Target, a GUN4 domain-containing protein: MKNYENLHDLLAAGKWKEADQETVNSMLKVAKREKEGWFRVEDIDNFPCEDLRTIDQLWVKYSNGKFGFSVQKQIFISLGGTKKYNKKVWEAFGDKVGWRQEGKWLWYDDLTFSLDAHYTGHLPGRSIFGRERPRSFSIPEFLSLITNFSPVAQRLVDCSI

Starting design, a 63-residue minibinder: QSLMSLIYELERLYDQNPKKAQRVFDRAAARYRAEGGDLEDMDEQQKIAFLQQFMEMYRAAPN

A model of the two together, with the target as the first chain:
Amino acid sequence: MKNYENLHDLLAAGKWKEADQETVNSMLKVAKREKEGWFRVEDIDNFPCEDLRTIDQLWVKYSNGKFGFSVQKQIFISLGGTKKYNKKVWEAFGDKVGWRQEGKWLWYDDLTFSLDAHYTGHLPGRSIFGRERPRSFSIPEFLSLITNFSPVAQRLVDCSI
Amino acid sequence: QSLMSLIYELERLYDQNPKKAQRVFDRAAARYRAEGGDLEDMDEQQKIAFLQQFMEMYRAAPN
Repeated sequence: MKNYENLHDLLAAGKWKEADQETVNSMLKVAKREKEGWFRVEDIDNFPCEDLRTIDQLWVKYSNGKFGFSVQKQIFISLGGTKKYNKKVWEAFGDKVGWRQEGKWLWYDDLTFSLDAHYTGHLPGRSIFGRERPRSFSIPEFLSLITNFSPVAQRLVDCSI
Repeated sequence: QSLMSLIYELERLYDQNPKKAQRVFDRAAARYRAEGGDLEDMDEQQKIAFLQQFMEMYRAAPN
């Protein structure tokens, strides 16, 4: 709980973009990946359940059930999401949570960091998948793009969240 | 060879030698784009093929 005091305060104050960035920072610290600045699939597969639960509960609580990894997981599973990548499922997920609009993936800064967002599950955003979409990919950005939400969804299932 | 095993191997190579891995990746990405590919719009088989080519190029490249 002490490790999440800043995240708590940001969510309680409705500072959604800062809270999204703090979520990634907190997860990197827990995973001991601060130096690397990115997650391997194994870091997500082994992410401590209590930390993941705490992060999700904070998002769900302060968004009145609109945002959170668990909200995103339910949408992903309802669309047929599994461990196996499926482009149609991923695009449908993006459309449903509002990360994709008019057939195009939004830039991170173009997301709606507000409770007024039209999409359930809109946040946490793509901050786990990188903060930008440059023309030249770093390997972590590419890995984030091609693994998408599947590892996070599976970890939530494994943690009973 | 599955997509996930190729992903794990890319992660391992990047952790072990990020400069070489990124250099080879940039060349593989440039080749893929020159052939008309779009790294942001790949299906599973395209991902597998791209990563297999990366691994071949990585093994051939100097450290």

The site is a hydrophobic stretch of the target (F137, I139, F142, L143, I146), flanked by a patch containing R33, W38, R40 and V41 and by another containing Y85 and K87. Binder helix 1 spans the W38 patch and the hydrophobic stretch, helix 2 meets target residues 137 to 142, and the following loop and helix 3 reach toward Y85. All structures and effects here are computed, not measured. Each step mutates the working design, the best binder so far.

Step 1 is Y14D in helix 1, where the tyrosine rests against target W38, I139 and P140. The variant is predicted to bind less avidly than the working design. D14 reaches only I139, and binder E11 also loses W38. A short carboxylate is probably a poor cover for this nonpolar surface.

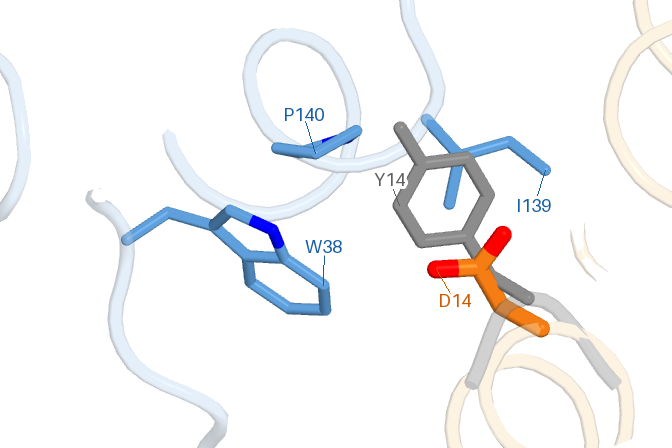
Y14D, with the old side chain in gray, the new one in orange, and target W38, I139 and P140 in blue. Each close-up shows one of several predicted models, with close polar atoms joined by dashes; the text counts only contacts that most of the models share.

Step 2 is E11L/D15S/R33E. In helix 1, E11 lies against target W38, R40 and L143 and hydrogen-bonds to the V41 backbone, while D15 forms salt bridges with target R33 and R40. The binder's own R33, in helix 2, grazes target F137. Predicted binding is far worse than that of the working design. The variant cannot be placed reliably. Losing the helix 1 carboxylates is a plausible cause, though the mutations are not separated here.

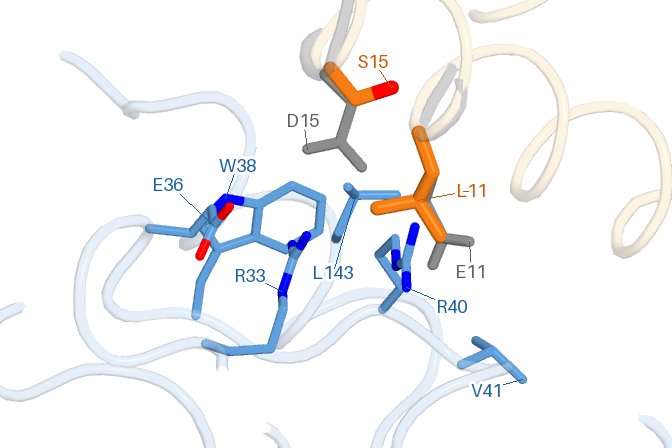
E11L/D15S laid onto the earlier pose, near target R33, W38, R40 and V41.

Step 3 is Q22H/E40K/F50H. Q22 in helix 2 hydrogen-bonds to the target backbone at F137 and I139, loop residue E40 touches target F137, and F50 in helix 3 meets target F142. Predicted verdict: a large loss. No dependable bound model emerges, so the contacts cannot apportion the blame.

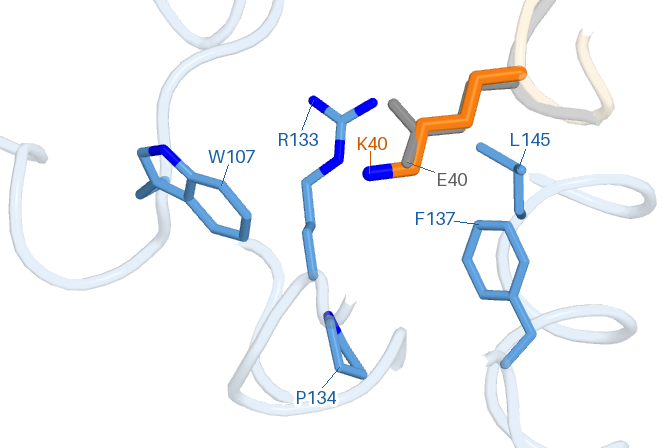
E40K laid onto the earlier pose, near target W107, R133 and F137.

Step 4, D15V, replaces the acid paired with target R33 and R40. This variant is expected to bind far less avidly than the working design. V15 makes no lasting contact, and binder E11 loses its hydrogen bond to target V41. The salt bridges may also steady the neighboring turn of helix.

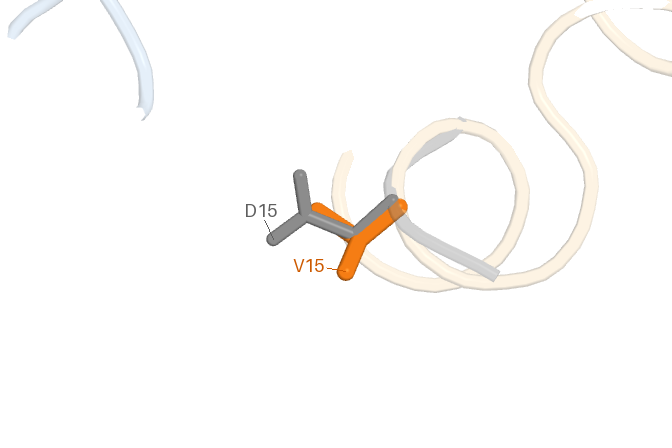
D15V, with the old binder laid onto the new pose and no target residue close enough to draw.

Step 5, E11D, shortens the side chain that touches target W38, R40 and L143 and bonds to the V41 backbone. Computed binding is far worse than that of the working design, and the binder's position becomes uncertain. Since the charge is unchanged, glutamate's extra methylene probably supplies necessary reach and packing.

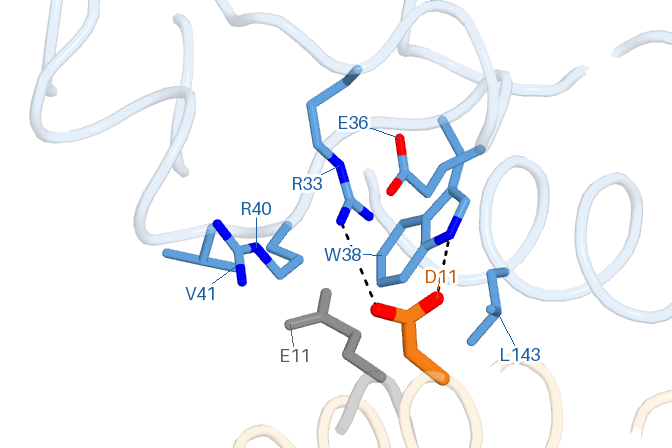
E11D among target W38, R40, V41 and L143.

Step 6 is L10V/E11D/L39F. L10 in helix 1 sits against target I139, F142 and L143, E11 bonds to target V41, and loop residue L39 touches target F137. Modelled verdict: a large loss. There is no trustworthy complex to inspect. E11D alone behaves similarly, so this says little about the other two mutations.

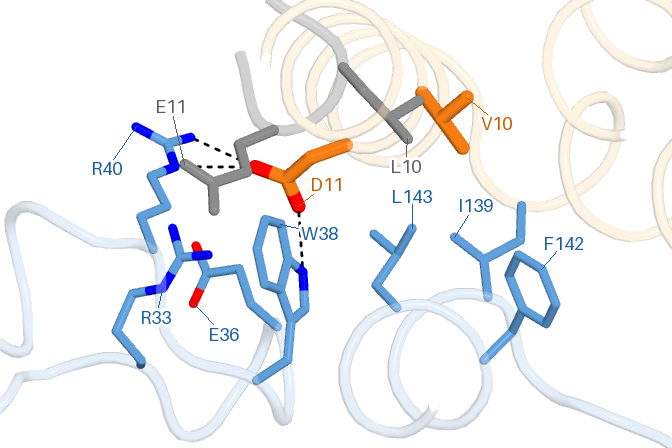
L10V/E11D near target W38, R40, I139, F142 and L143.

Step 7, D15E, lengthens the acid that bridges to target R33 and R40. The variant is predicted to bind more avidly than the working design, and replaces it. E15 keeps both bridges and adds contact with target W38, despite approaching the like charge of E36. Elsewhere, binder E40 gains a salt bridge to target R131. The longer chain seems to combine charge pairing with packing.

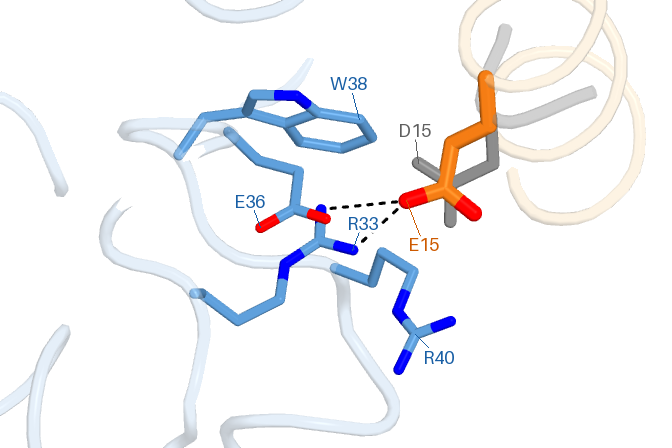
D15E among target R33, E36, W38 and R40.

Step 8 is M4Q, early in helix 1, where methionine leans on target V41. Predicted binding is worse than that of the working design. Q4 only brushes the valine, likely because a polar amide suits it less well than methionine's greasy chain.

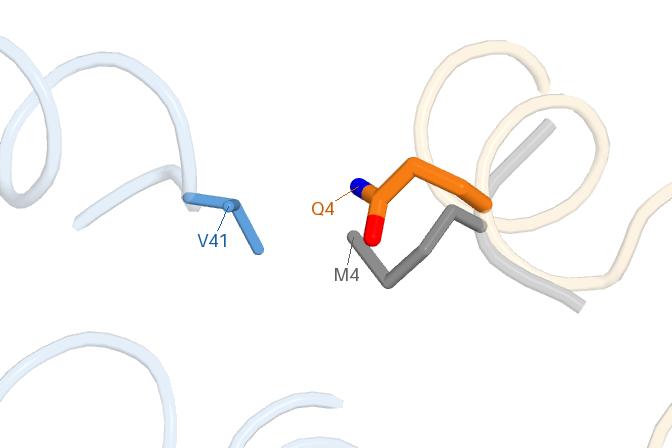
M4Q beside target V41.

Step 9 is A30K/E40D/N63Q. E40 touches target F137 and pairs with R131, whereas A30 in helix 2 and the terminal N63 have no stable target contact. Computed verdict: a gain, and all three mutations carry forward. D40 keeps F137 and bridges to both target R131 and R135, while K30 and Q63 stay off the interface. The added bridge is a plausible explanation, but no variant isolates it.

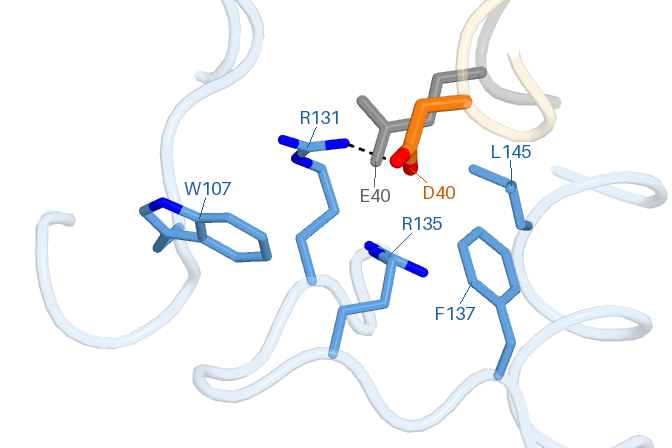
E40D near target R131, R135 and F137.

Step 10 is D41F, at a loop aspartate that pairs with target K87 and lies near target E91. The variant is expected to bind far less avidly than the working design. F41 meets target W105 instead. The bridges from binder E15 to target R40 and from binder D40 to target R135 also disappear, suggesting that trading this charge for a ring shifts the binder.

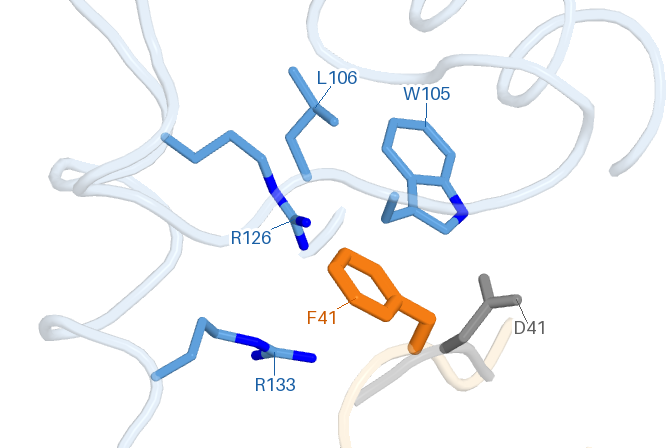
D41F, with the old binder laid onto the new pose, near target W105, L106, R126 and R133.

Step 11 is D43N, at a loop residue that touches target K87. Modelled binding is on par with that of the working design, which keeps D43. N43 skims target Y85 and K87. The aspartate forms no salt bridge, which may be why its charge is dispensable.

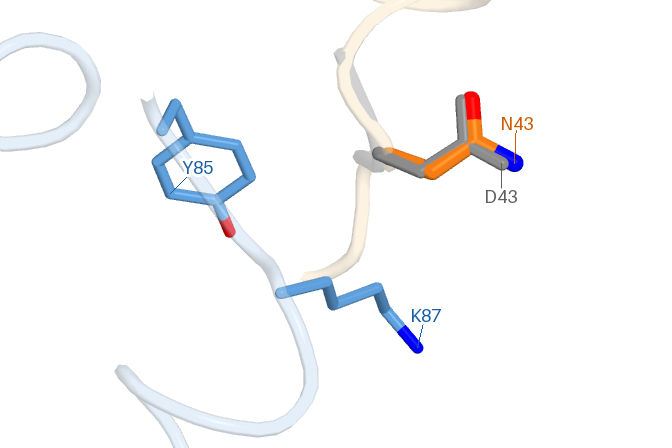
D43N beside target Y85 and K87.

Step 12 is Q22H alone. The glutamine touches target S138 and hydrogen-bonds to the backbone on either side, at F137 and I139. Predicted verdict: a large loss. H22 contacts S138 and I139 but makes neither bond, and binder D40 loses its bridge to target R135. A rigid imidazole probably cannot match the donor and acceptor geometry of the amide.

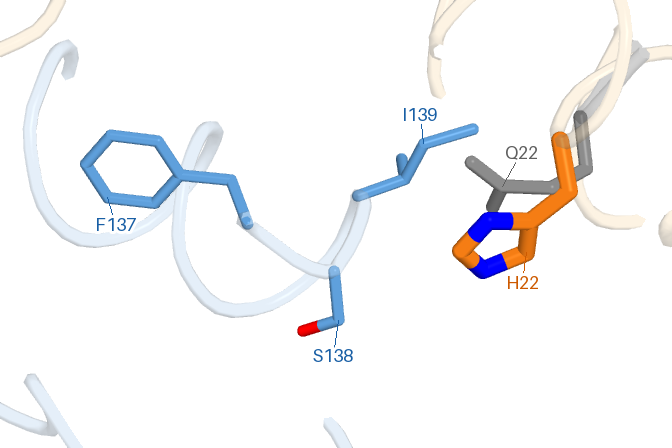
Q22H against target F137, S138 and I139.

Step 13, E11H, changes the glutamate that meets target W38, R40, L143 and the V41 backbone. The variant is computed to bind far less avidly than the working design. Its placement is too uncertain to read contacts from. Taken with E11D, this suggests that the position needs both glutamate's length and its carboxylate.

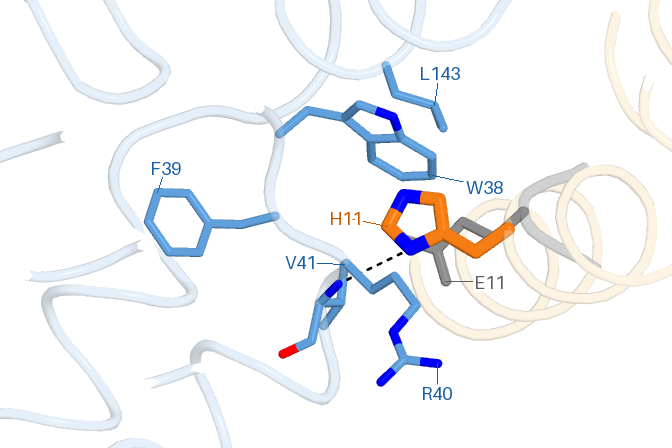
E11H among target W38, R40, V41 and L143.

Step 14 is E15T/A21E/D40L. E15 pairs with target R33 and R40, A21 in helix 2 grazes target I139, and D40 pairs with target R131 and R135. Expected binding is far worse than that of the working design. T15 has no steady partner, E21 touches I139, and L40 lies among target W105, W107, F137 and L145. Binder M4 and Y8 both leave target V41. The new packing apparently cannot offset the lost bridges, although each mutation's share is unknown.

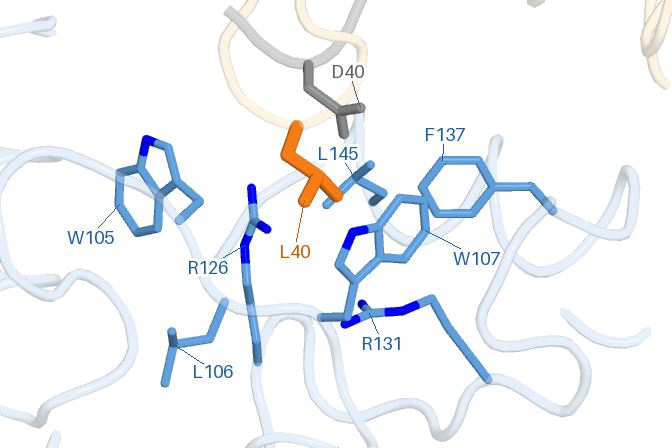
D40L near target W105, W107, R131, F137 and L145.

Step 15 is K47I in helix 3, where lysine lies against target Y85 and I146 and hydrogen-bonds to the I146 backbone. Modelled verdict: a gain, and the mutation is kept. I47 retains both neighbors without the bond. Binder L3 now reaches target Y85, while binder L10 loses target F142. These nonpolar neighbors probably suit isoleucine better than a charged side chain that is costly to desolvate.

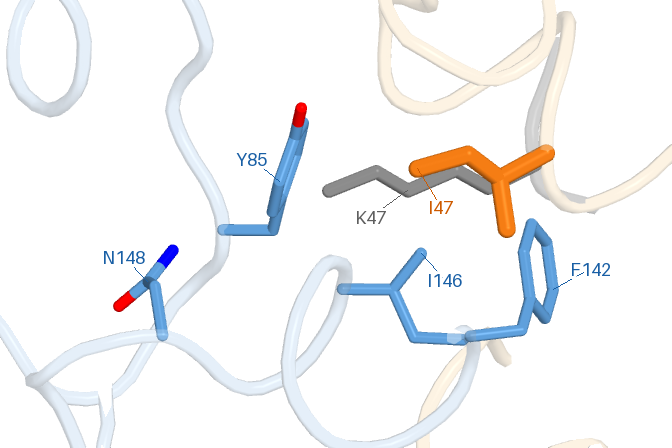
K47I near target Y85, F142 and I146.

Step 16 is F50L, where the helix 3 ring rests on target F142. Predicted binding is on par with that of the working design, so F50 stays. L50 keeps the same partner, suggesting that hydrophobic contact is enough here without aromaticity.

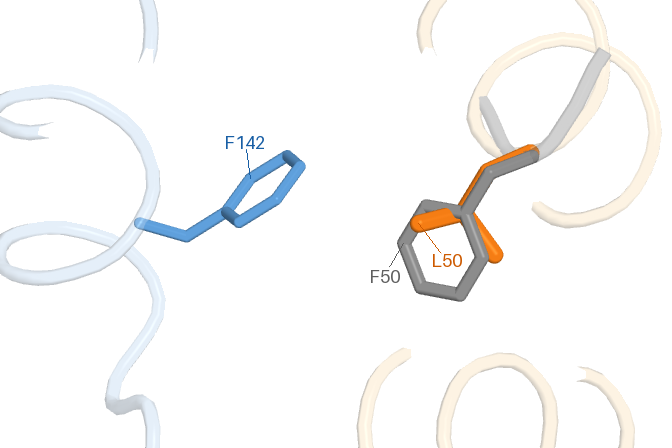
F50L beside target F142.

The best design overall carries D15E/A30K/E40D/K47I/N63Q. It has a confidently modelled interface and is predicted to bind far better than the start.

Final sequence: QSLMSLIYELERLYEQNPKKAQRVFDRAAKRYRAEGGDLDDMDEQQIIAFLQQFMEMYRAAPQ

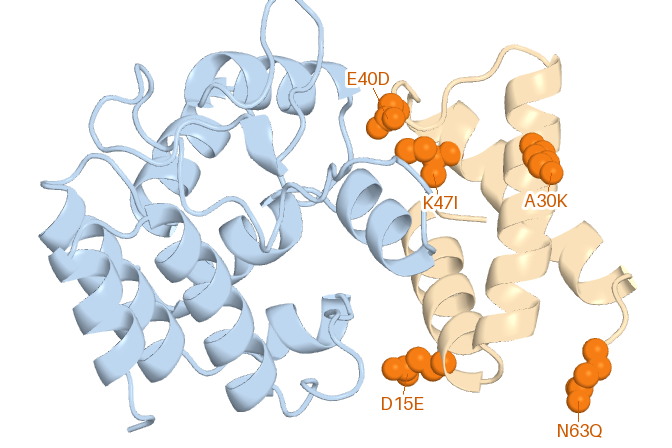
The final complex, with the target in pale blue, the binder in pale orange and the side chains that differ from the start as orange spheres.

Against this target, the predictions favor precisely placed polar groups around a hydrophobic center. Binder E11 and Q22 supply hydrogen bonds to the target backbone. Acids face the target's basic residues: glutamate at binder position 15 for R33 and R40, aspartate at 41 for K87 and, less certainly, aspartate at 40 for R131 and R135. Nonpolar packing is best served by binder M4, Y14 and I47, with either phenylalanine or leucine at 50. The predictions argue against shortening or replacing E11, putting histidine at 22, trading the bridging acids for uncharged residues, and substituting glutamine at 4 or aspartate at 14.